Interviewer: The binder covers a face of strands and adjoining loops on a gammaproteobacterial single-stranded DNA-specific exonuclease.

The target is: MLARGGQMFPEPLFDGHFRLLQQRLVGERHLKVMVEPVGGGPLLDGIAFNVDTALWPDNGVREVQLAYKLDINEFRGNRSLQIIIDNIWPI

The starting antibody Fv is: VH: QVQLQQSGAEVMKPGASVKISCKGTGYLSTNYFTEWVKQRPGHGLERIGEIAPRFGVINYNEKFRGKATFTADKSSKTAYMQLSSLTSEDSAVYYCARRPIWSDDDVYWGQGTSVTVSS VL: DVLMTQTPLSLPVSLGDQASISCRSSQSLVNILGNTDFEWYLQKPGQSPKLLIYKISDRASGVPDRFSGSGSGTDFTLKISRVEAEDLGVYYCFQSSYKPATFGGGTKLEIK

Predicted complex (target, then binder):
């Protein structure tokens, strides 16, 4: 069940404060990241599509605020959780 | 096993449009980019652009903006590329390729679609 | 655009030889985090291209260990330690670190 009890709402959008552990530009303009929630939790792989490549990647940025959606990938019987990043801001 | 099937060869007149399809089978994920590549004899490979419809991603190499248009049908796992205002320079083999977003070690290619533009 | 220049254009070999194919980019492909989106493809006669190497040196799924990639900055090399008949075809380098993503012009590996 999504957080909103089954009403006709879009997929939940989350926000949070993360340590930016890795970042890599892929496909000319998509930023793949590995992040760690500042308050604790698992490491998460994520992707932000079509970033401004004048701003990203930036190895001086160590923490970020993210607006994101969860994405569960099932492959060969294994489940993994990734995030789809709608917005990324350096802190 | 992922397989990509492209539509058949096309012989076209100058000024016409053609639409090439690329249908995926053998996987359940929607987490991939579909890329389009042009190959003319003597000109190697040129990347036209990409589409990932689940995420609202469509990007073109500027050389092909206005020439190529990408669409997709998520329910049938089929991507399309339309080429407009055909000239002899559009005669080529066109490939679709699918690149999984969360994996770097595979790219799956269609068999290619030959387009011949004759006057 | 990033220009990818491959040498040689044609590489005649005998079976069992070592082969070496070079690709030079017109600007450095290493981003500030040290990652490079650089790949090698093989297109065998009558077939579509197939990924051999990703991230400069990592072999794609099912690629034999006689293929190795190396390089940094602007200079990249594909080596085949013992050429086999199934290795014949055209090899392309490819970068997607900078828009637009571009292929090299190709190197044809052929029997002497």
């Amino acid at each position: 069940m999504l957080a909103r009890g089954g009403q006709m709402f879009p997929e939940p959008l989350f926000d949070g404060h993360f340590r930016l552990l890795q970042q890599r530009l892929v496909g000319e303009r998509h930023l793949k990241v590995m992040v760690e929630p500042v308050g604790g939790g698992p490491l998460l792989d994520g992707i932000a599509f079509n970033v401004d490549t004048a701003l990203w990647p930036d190895n001086g940025v160590r923490e970020v605020q993210l607006a994101y959606k969860l994405d569960i990938n099932e492959f060969r019987g294994n489940r993994s959780l990734q995030i789809i990043i709608d917005n990324i801001w350096p802190i | 096993q992922v397989q990509l099937q492209q539509s058949g060869a096309e012989v076209m007149k100058p000024g016409a449009s053609v639409k090439i399809s690329c249908k995926g089978t053998g996987y359940l994920s929607t987490n991939y980019f579909t890329e389009w590549v042009k190959q003319r004899p003597g000109h190697g490979l040129e990347r036209i652009g990409e589409i990932a419809p689940r995420f609202g991603v469509i990007n073109y190499n500027e050389k092909f903006r206005g020439k190529a248009t990408f669409t997709a049908d998520k329910s049938s796992k089929t991507a399309y590329m339309q080429l407009s205002s055909l000239t002899s320079e559009d005669s080529a083999v066109y490939y679709c390729a699918r690149r999984p977003i969360w994996s770097d070690d595979d790219v799956y290619w269609g068999q290619g679609t030959s387009v011949t533009v004759s006057s | 655009d990033v220009l990818m220049t491959q040498t040689p254009l044609s590489l005649p070999v005998s079976l069992g030889d070592q082969a070496s194919i070079s690709c030079r980019s017109s600007q450095s492909l290493v981003n500030i985090l040290g990652n490079t989106d650089f790949e090698w493809y093989l297109q065998k006669p009558g077939q579509s291209p197939k990924l051999l190497i990703y991230k400069i040196s990592d072999r794609a799924s099912g690629v034999p260990d006689r293929f190795s990639g190396s390089g940094s900055g602007t200079d990249f090399t594909l080596k085949i330690s013992r050429v086999e008949a199934e290795d014949l075809g055209v090899y392309y380098c490819f970068q997607s670190s900078y828009k637009p993503a571009t292929f090299g012009g190709g190197t044809k590996l052929e029997i002497k």

How should we read the mutations?

Designer: Structures and outcomes alike are computed predictions, not measurements. Each design is compared with the incumbent, the best so far. Numbering is sequential along each chain; binder residues carry VH or VL, and all others are the target's.

Interviewer: VH I101 lies against I47 and F49, its backbone hydrogen-bonding to K32. True or false: VH I101→V changes binding very little.

Designer: False; predicted binding deteriorates. Valine keeps K32 and I47 but loses F49, probably because it is too short.

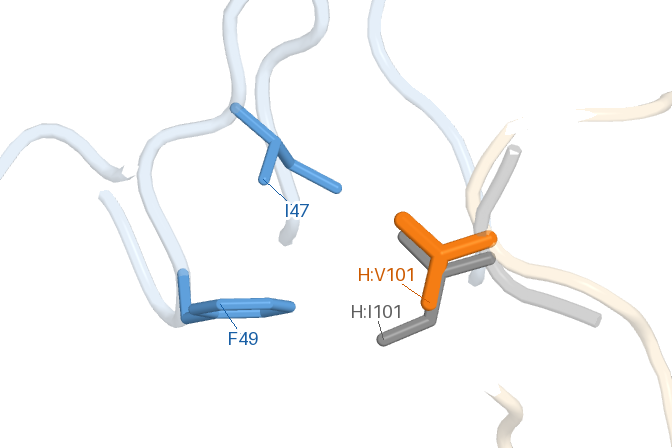
VH I101→V beside I47 and F49, with the old side chain gray, the new orange and target residues blue. Dashes in these pictures mark polar contacts in a single prediction; a bond that most other predictions lack is treated as absent in the text.

Interviewer: VL D37 forms a salt bridge with R24, and VL P100 grazes E28. Should VL D37→P with VL P100→V increase affinity?

Designer: No; a large decrease is expected. The complex cannot be modelled reliably, so new contacts are unknown. Adding one proline and removing another may distort the loops.

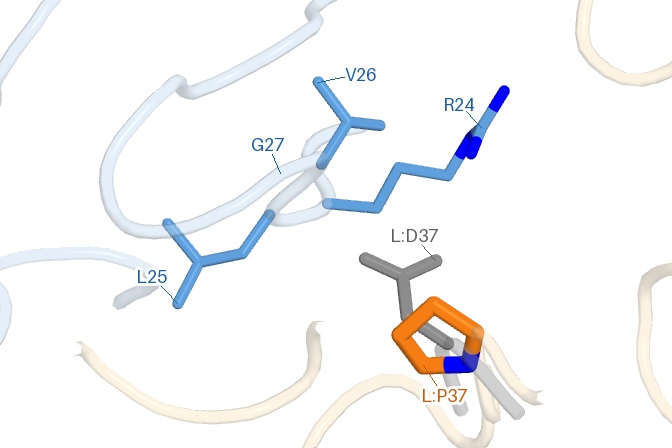
VL D37→P beside target R24 through G27.

Interviewer: VH W102 rests on K32, D45, G46, I47 and Q82, and VL L33 on Q23, P57 and N59. Are VH W102→N and VL L33→Y tolerated?

Designer: No, predicted affinity drops. Asparagine hydrogen-bonds to Q82 and, through its backbone, K32; tyrosine meets P57 and D58. Losing tryptophan's broad surface may contribute.

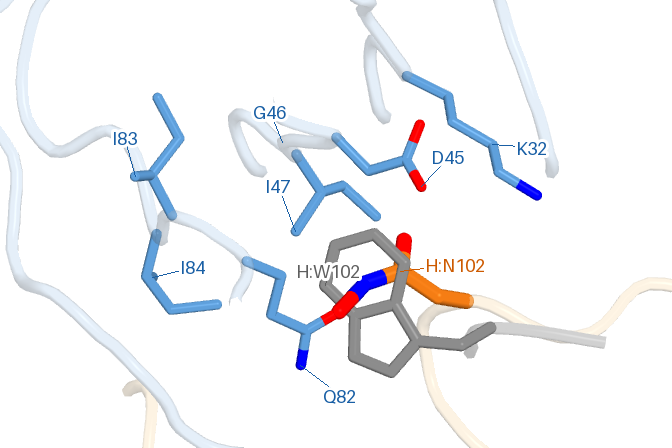
VH W102→N among target K32, D45, I47 and Q82.

Interviewer: VH N31 hydrogen-bonds to D71, VL I32 touches P57 and D58, and VL K99 touches E28 near R29. What do VH N31→H, VL I32→V and VL K99→A do to binding?

Designer: Positive, by prediction, making this the incumbent. Histidine hydrogen-bonds to both D71 and N73, valine keeps P57 and adds a backbone bond to N59, and alanine keeps E28. Added bonds and relieved repulsion from R29 could each help.

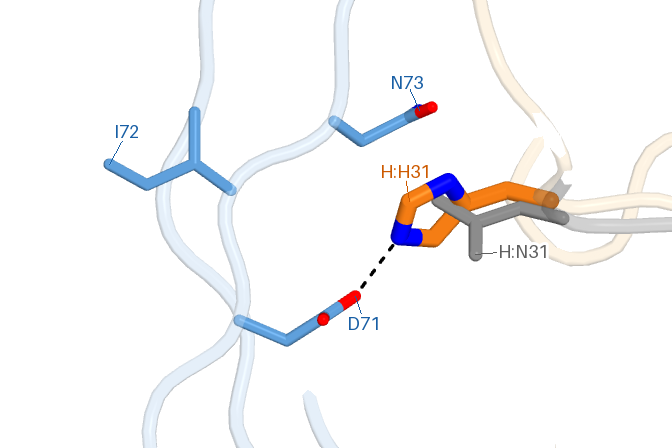
VH N31→H beside target D71, I72 and N73.

Interviewer: VL D37 pairs with the charge of R24. True or false: VL D37→N hardly changes binding.

Designer: False; modelled binding improves, and the mutation is kept. Asparagine hydrogen-bonds to R24 and the L25 backbone. Its amide can donate as well as accept hydrogen bonds, which likely suits this strand.

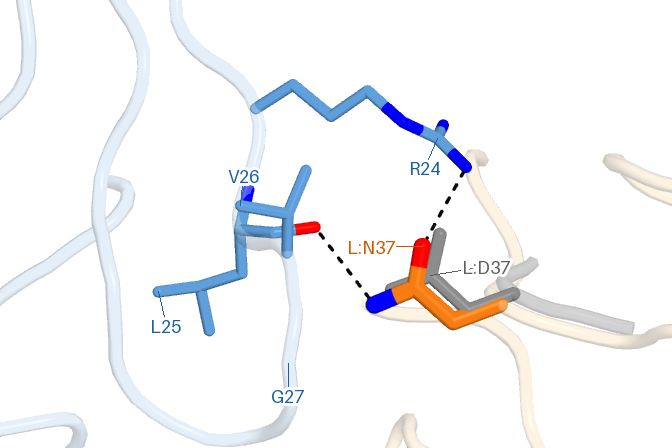
VL D37→N beside target R24 and L25.

Interviewer: VH R54 makes a salt bridge with D71. Is VH R54→K expected to increase affinity?

Designer: No; little change is expected, so the incumbent stays. Lysine scarcely reaches D71, suggesting that this bridge contributes little.

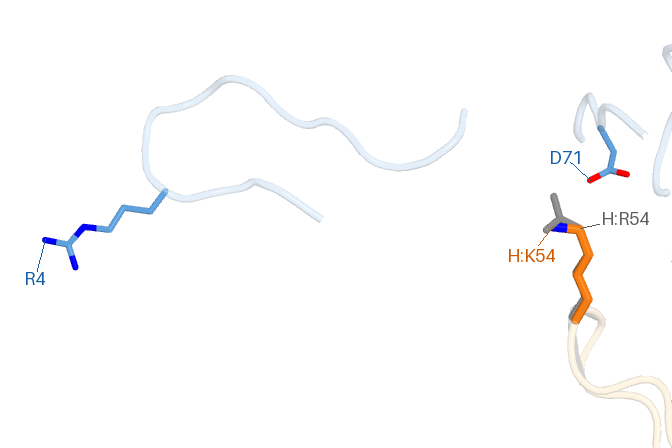
VH R54→K with target R4 and D71.

Interviewer: VH Y27 contacts E74 and F75, VH E50 hydrogen-bonds to H30 near E28, and VL S96 bonds backbone to backbone with E28. Are VH Y27→F, VH E50→K and VL S96→R tolerated?

Designer: No, predicted affinity falls sharply. Phenylalanine makes no lasting contact, and lysine trades H30 for the G27 backbone and an E28 salt bridge. Arginine keeps the backbone bond but approaches R24. Lost bonds and repulsion may outweigh the gains.

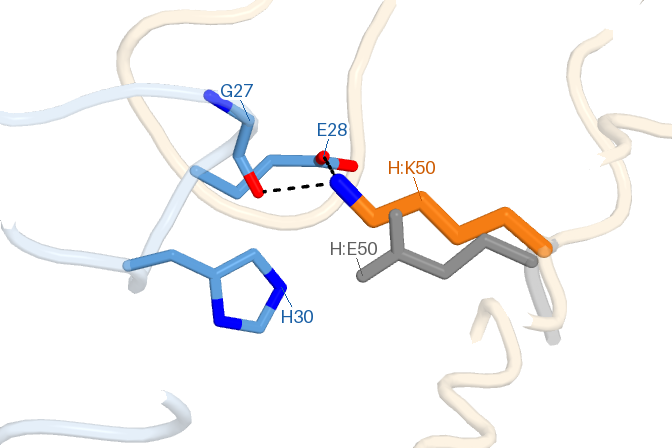
VH E50→K near target G27, E28 and H30.

Interviewer: VH F55 sits against F49, D71 and I84. What is the effect of VH F55→L?

Designer: Negative for predicted binding. Leucine retains only F49, and VH H31 loses its contacts with N73. The larger aromatic ring probably fills this patch better.

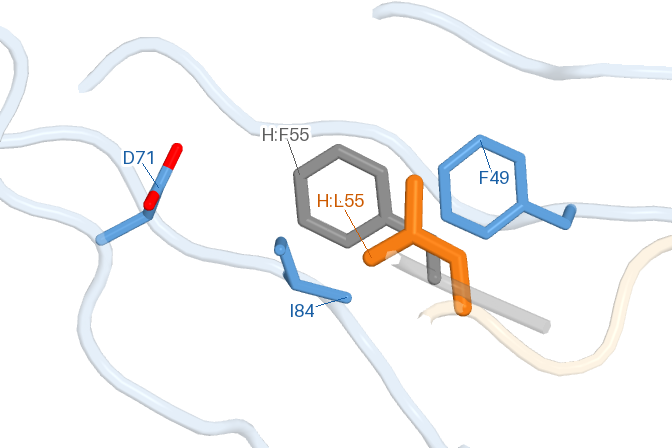
VH F55→L with target F49, D71 and I84.

Interviewer: Salt bridges join VH R54 to D71 and VH D104 to K32. True or false: VH R54→H with VH D104→E changes binding very little.

Designer: False; computed binding weakens. Histidine disengages, glutamate switches to R24, and VH H31 loses its hydrogen bond to N73. Either mutation could be responsible.

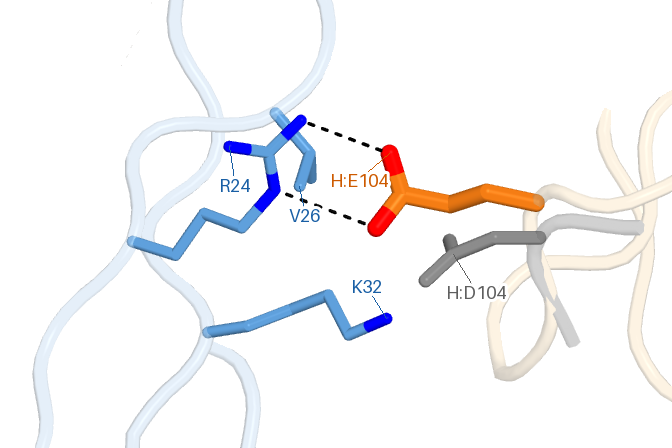
VH D104→E near target R24, V26 and K32.

Interviewer: VH H31 bonds to D71, I72 and N73, VH R54 pairs with D71, and VH W102 covers the patch around I47. Should VH H31→S, VH R54→Y and VH W102→H raise affinity?

Designer: No; a steep decrease is expected. Serine holds only D71, and tyrosine finds no steady partner. Histidine hydrogen-bonds to K32, D71 and Q82 but leaves D45, G46 and I47. Polar bonds seemingly fail to replace the lost packing.

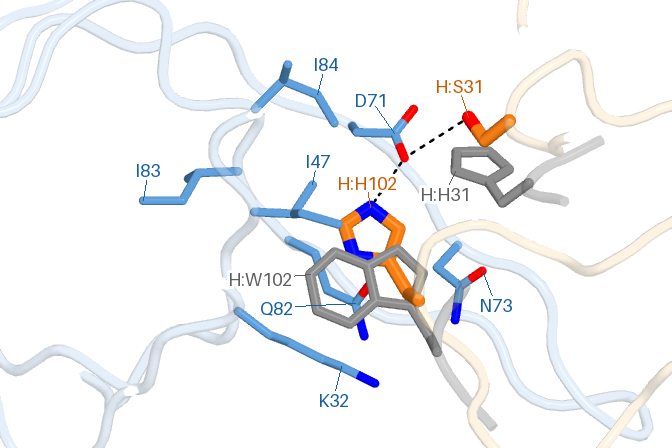
VH W102→H and VH H31→S among target K32, I47, D71, N73 and Q82.

Interviewer: VH F33 leans on H30 and F49, VL N31 touches P57, and VL S96 bonds to E28. Are VH F33→L, VL N31→R and VL S96→G tolerated?

Designer: No, much predicted affinity is lost. Arginine adds L25 and the T53 backbone, but leucine and glycine only skim the old partners. Reduced aromatic packing and a looser loop are plausible causes.

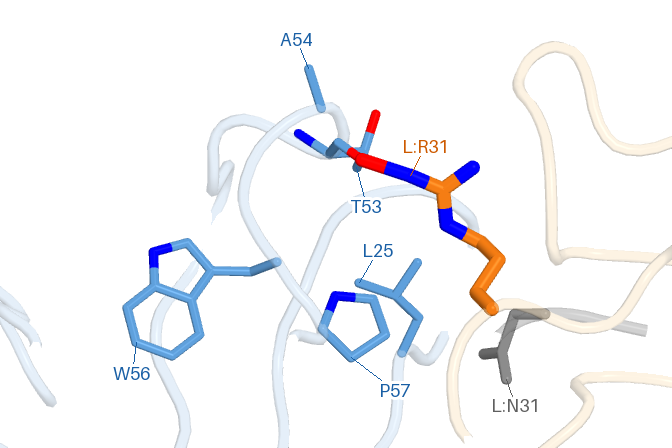
VL N31→R near target L25, T53 and P57.

Interviewer: VH D104 pairs with K32, VL N31 touches P57, and VL Y98 brushes E28. How do VH D104→S, VL N31→Y and VL Y98→G affect binding?

Designer: Neutral, as modelled, so the incumbent stands. Serine hardly meets K32, and neither new VL residue holds a contact. The K32 bridge looks dispensable, unless the other mutations compensate.

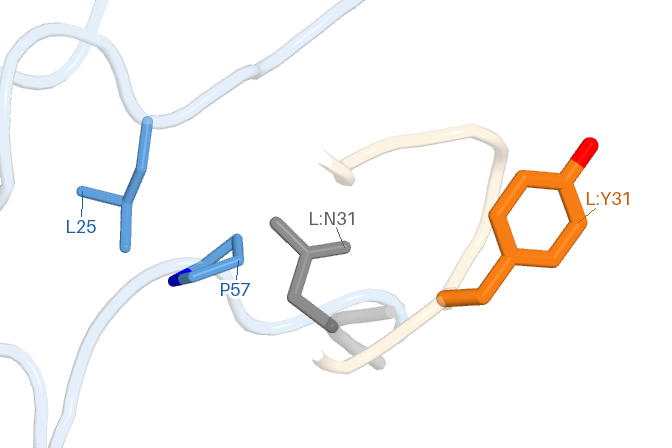
VL N31→Y with target L25 and P57.

Interviewer: VL S96 shares a backbone hydrogen bond with E28. True or false: VL S96→Y makes little difference.

Designer: False; predicted binding deteriorates greatly. Tyrosine presses against G27 and the bond disappears. Its bulk probably pushes the backbones apart.

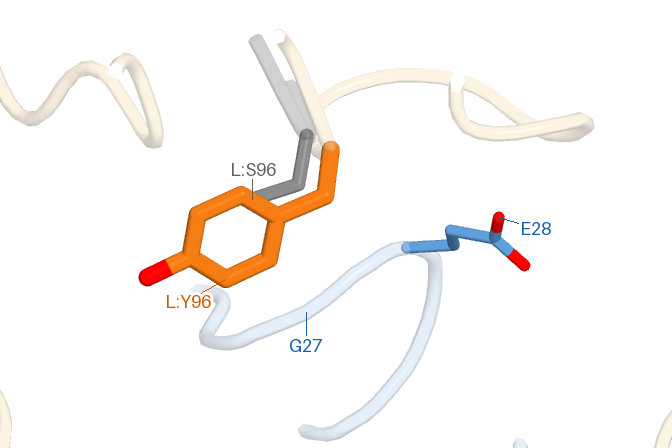
VL S96→Y beside target G27 and E28.

Interviewer: VL N31 rests on P57, and VL Y98 grazes E28. Are VL N31→D and VL Y98→K expected to increase affinity?

Designer: Yes, an increase is expected, and both are carried forward. Aspartate only brushes P57 and lysine has no stable contact, so their own contacts don't explain it. A new hydrogen bond from VL N35 to R24 suggests an indirect effect.

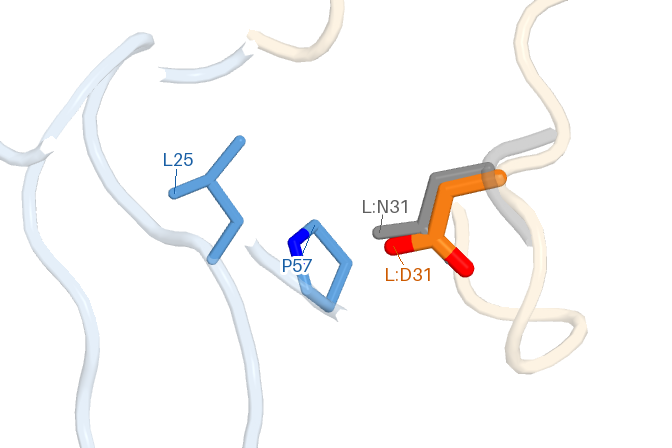
VL N31→D with target L25 and P57.

Interviewer: VH E50 hydrogen-bonds to H30, VH S103 touches F75, and VL D31 brushes P57. Are VH E50→F, VH S103→D and VL D31→H tolerated?

Designer: No, modelled affinity drops steeply. Phenylalanine meets H30 without a hydrogen bond, aspartate stays on F75, and histidine reaches L25. VL N35 and VL T36 also lose their bonds to R24, so the cost may lie in several polar contacts.

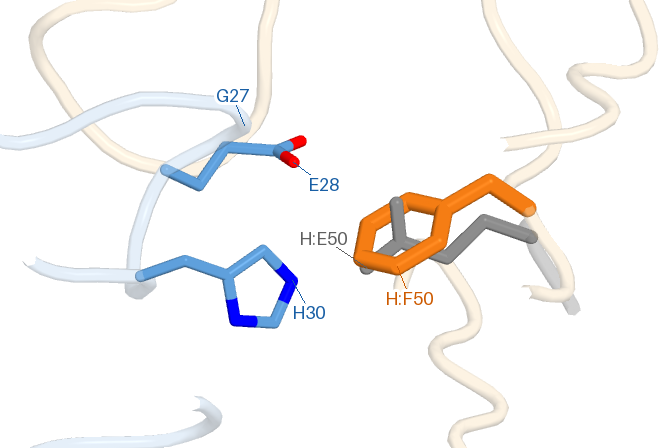
VH E50→F near target G27, E28 and H30.

Interviewer: VH V57 lies against F49. What does VH V57→I do?

Designer: Neutral for predicted binding, and it isn't kept. Isoleucine also touches just F49, so the extra carbon apparently adds nothing.

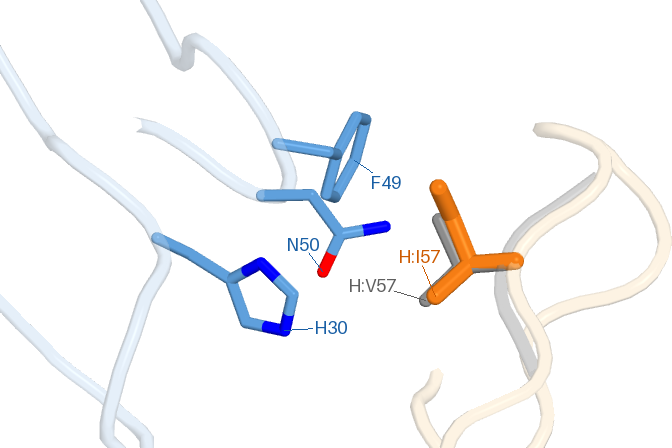
VH V57→I beside target H30, F49 and N50.

Interviewer: VH Y108 skims F75 and R76. True or false: VH Y108→F changes binding very little.

Designer: True, by prediction, and the incumbent remains. Phenylalanine just grazes F75; the hydroxyl seems unimportant at this fringe.

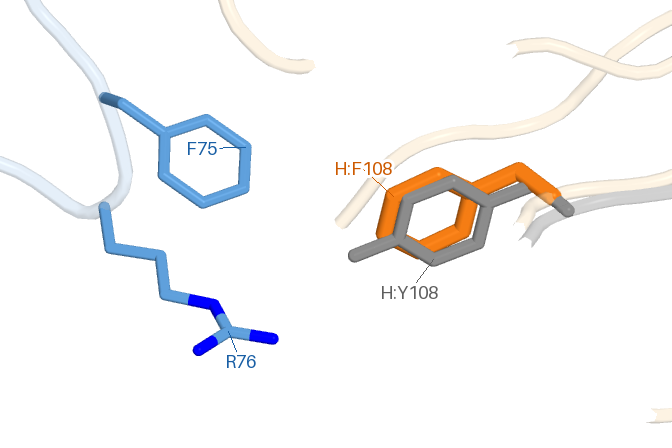
VH Y108→F near target F75 and R76.

Interviewer: VL D31 brushes P57, the VL T36 backbone bonds to R24, and VL N37 bonds to R24 and L25. Should VL D31→N, VL T36→N and VL N37→L increase affinity?

Designer: No; a decrease is expected. VL N31 still brushes P57, VL N36 disengages, and leucine settles against L25 and V26. Hydrophobic contact probably cannot replace the hydrogen bonds lost around R24, including that from VL N35.

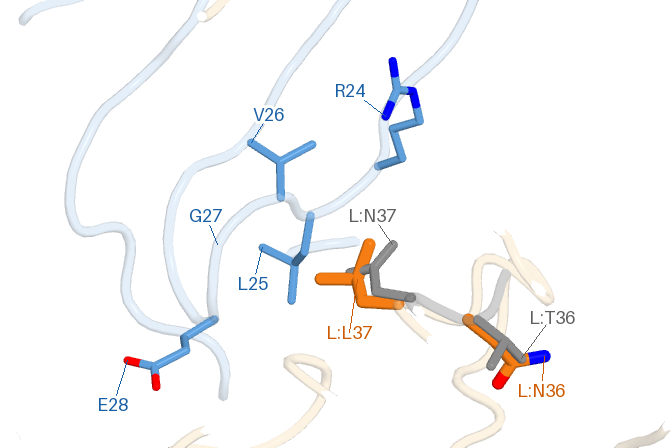
VL N37→L and VL T36→N beside target R24 through E28.

Interviewer: Which design is best overall?

Designer: The one carrying VH N31→H with VL N31→D, VL I32→V, VL D37→N, VL Y98→K and VL K99→A. It is predicted to bind far better than the start, with a confidently modelled interface.

Its sequence is: VH: QVQLQQSGAEVMKPGASVKISCKGTGYLSTHYFTEWVKQRPGHGLERIGEIAPRFGVINYNEKFRGKATFTADKSSKTAYMQLSSLTSEDSAVYYCARRPIWSDDDVYWGQGTSVTVSS VL: DVLMTQTPLSLPVSLGDQASISCRSSQSLVDVLGNTNFEWYLQKPGQSPKLLIYKISDRASGVPDRFSGSGSGTDFTLKISRVEAEDLGVYYCFQSSKAPATFGGGTKLEIK

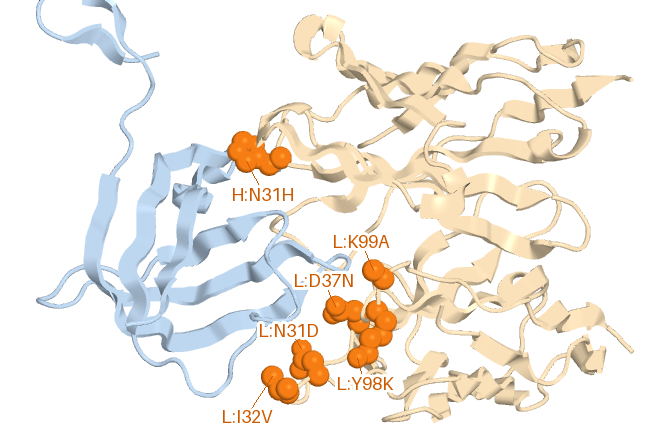
The whole complex, target pale blue and binder pale orange, with side chains that differ from the start as orange spheres.

Interviewer: What does this target want from a binder?

Designer: Over I47, F49 and I84, the predictions favor large hydrophobic side chains. Single mutations support VH F55 and VH I101, while the case for VH F33 and VH W102 rests on combined changes.

From R24 to H30, they favor well-placed hydrogen bonds: an amide at VL 37, a small serine at VL 96 that lets the backbones meet, and probably glutamate at VH 50. Histidine at VH 31, spanning D71 and N73, and an uncharged VL 99 near R29 also appear suitable, though neither is isolated.

The predictions argue against shrinking the hydrophobic residues, crowding VL 96 and, less certainly, placing proline or leucine at VL 37. A salt bridge is not automatically valuable: those from VH R54 and VH D104 seem expendable, and at R24 a neutral amide is favored over aspartate.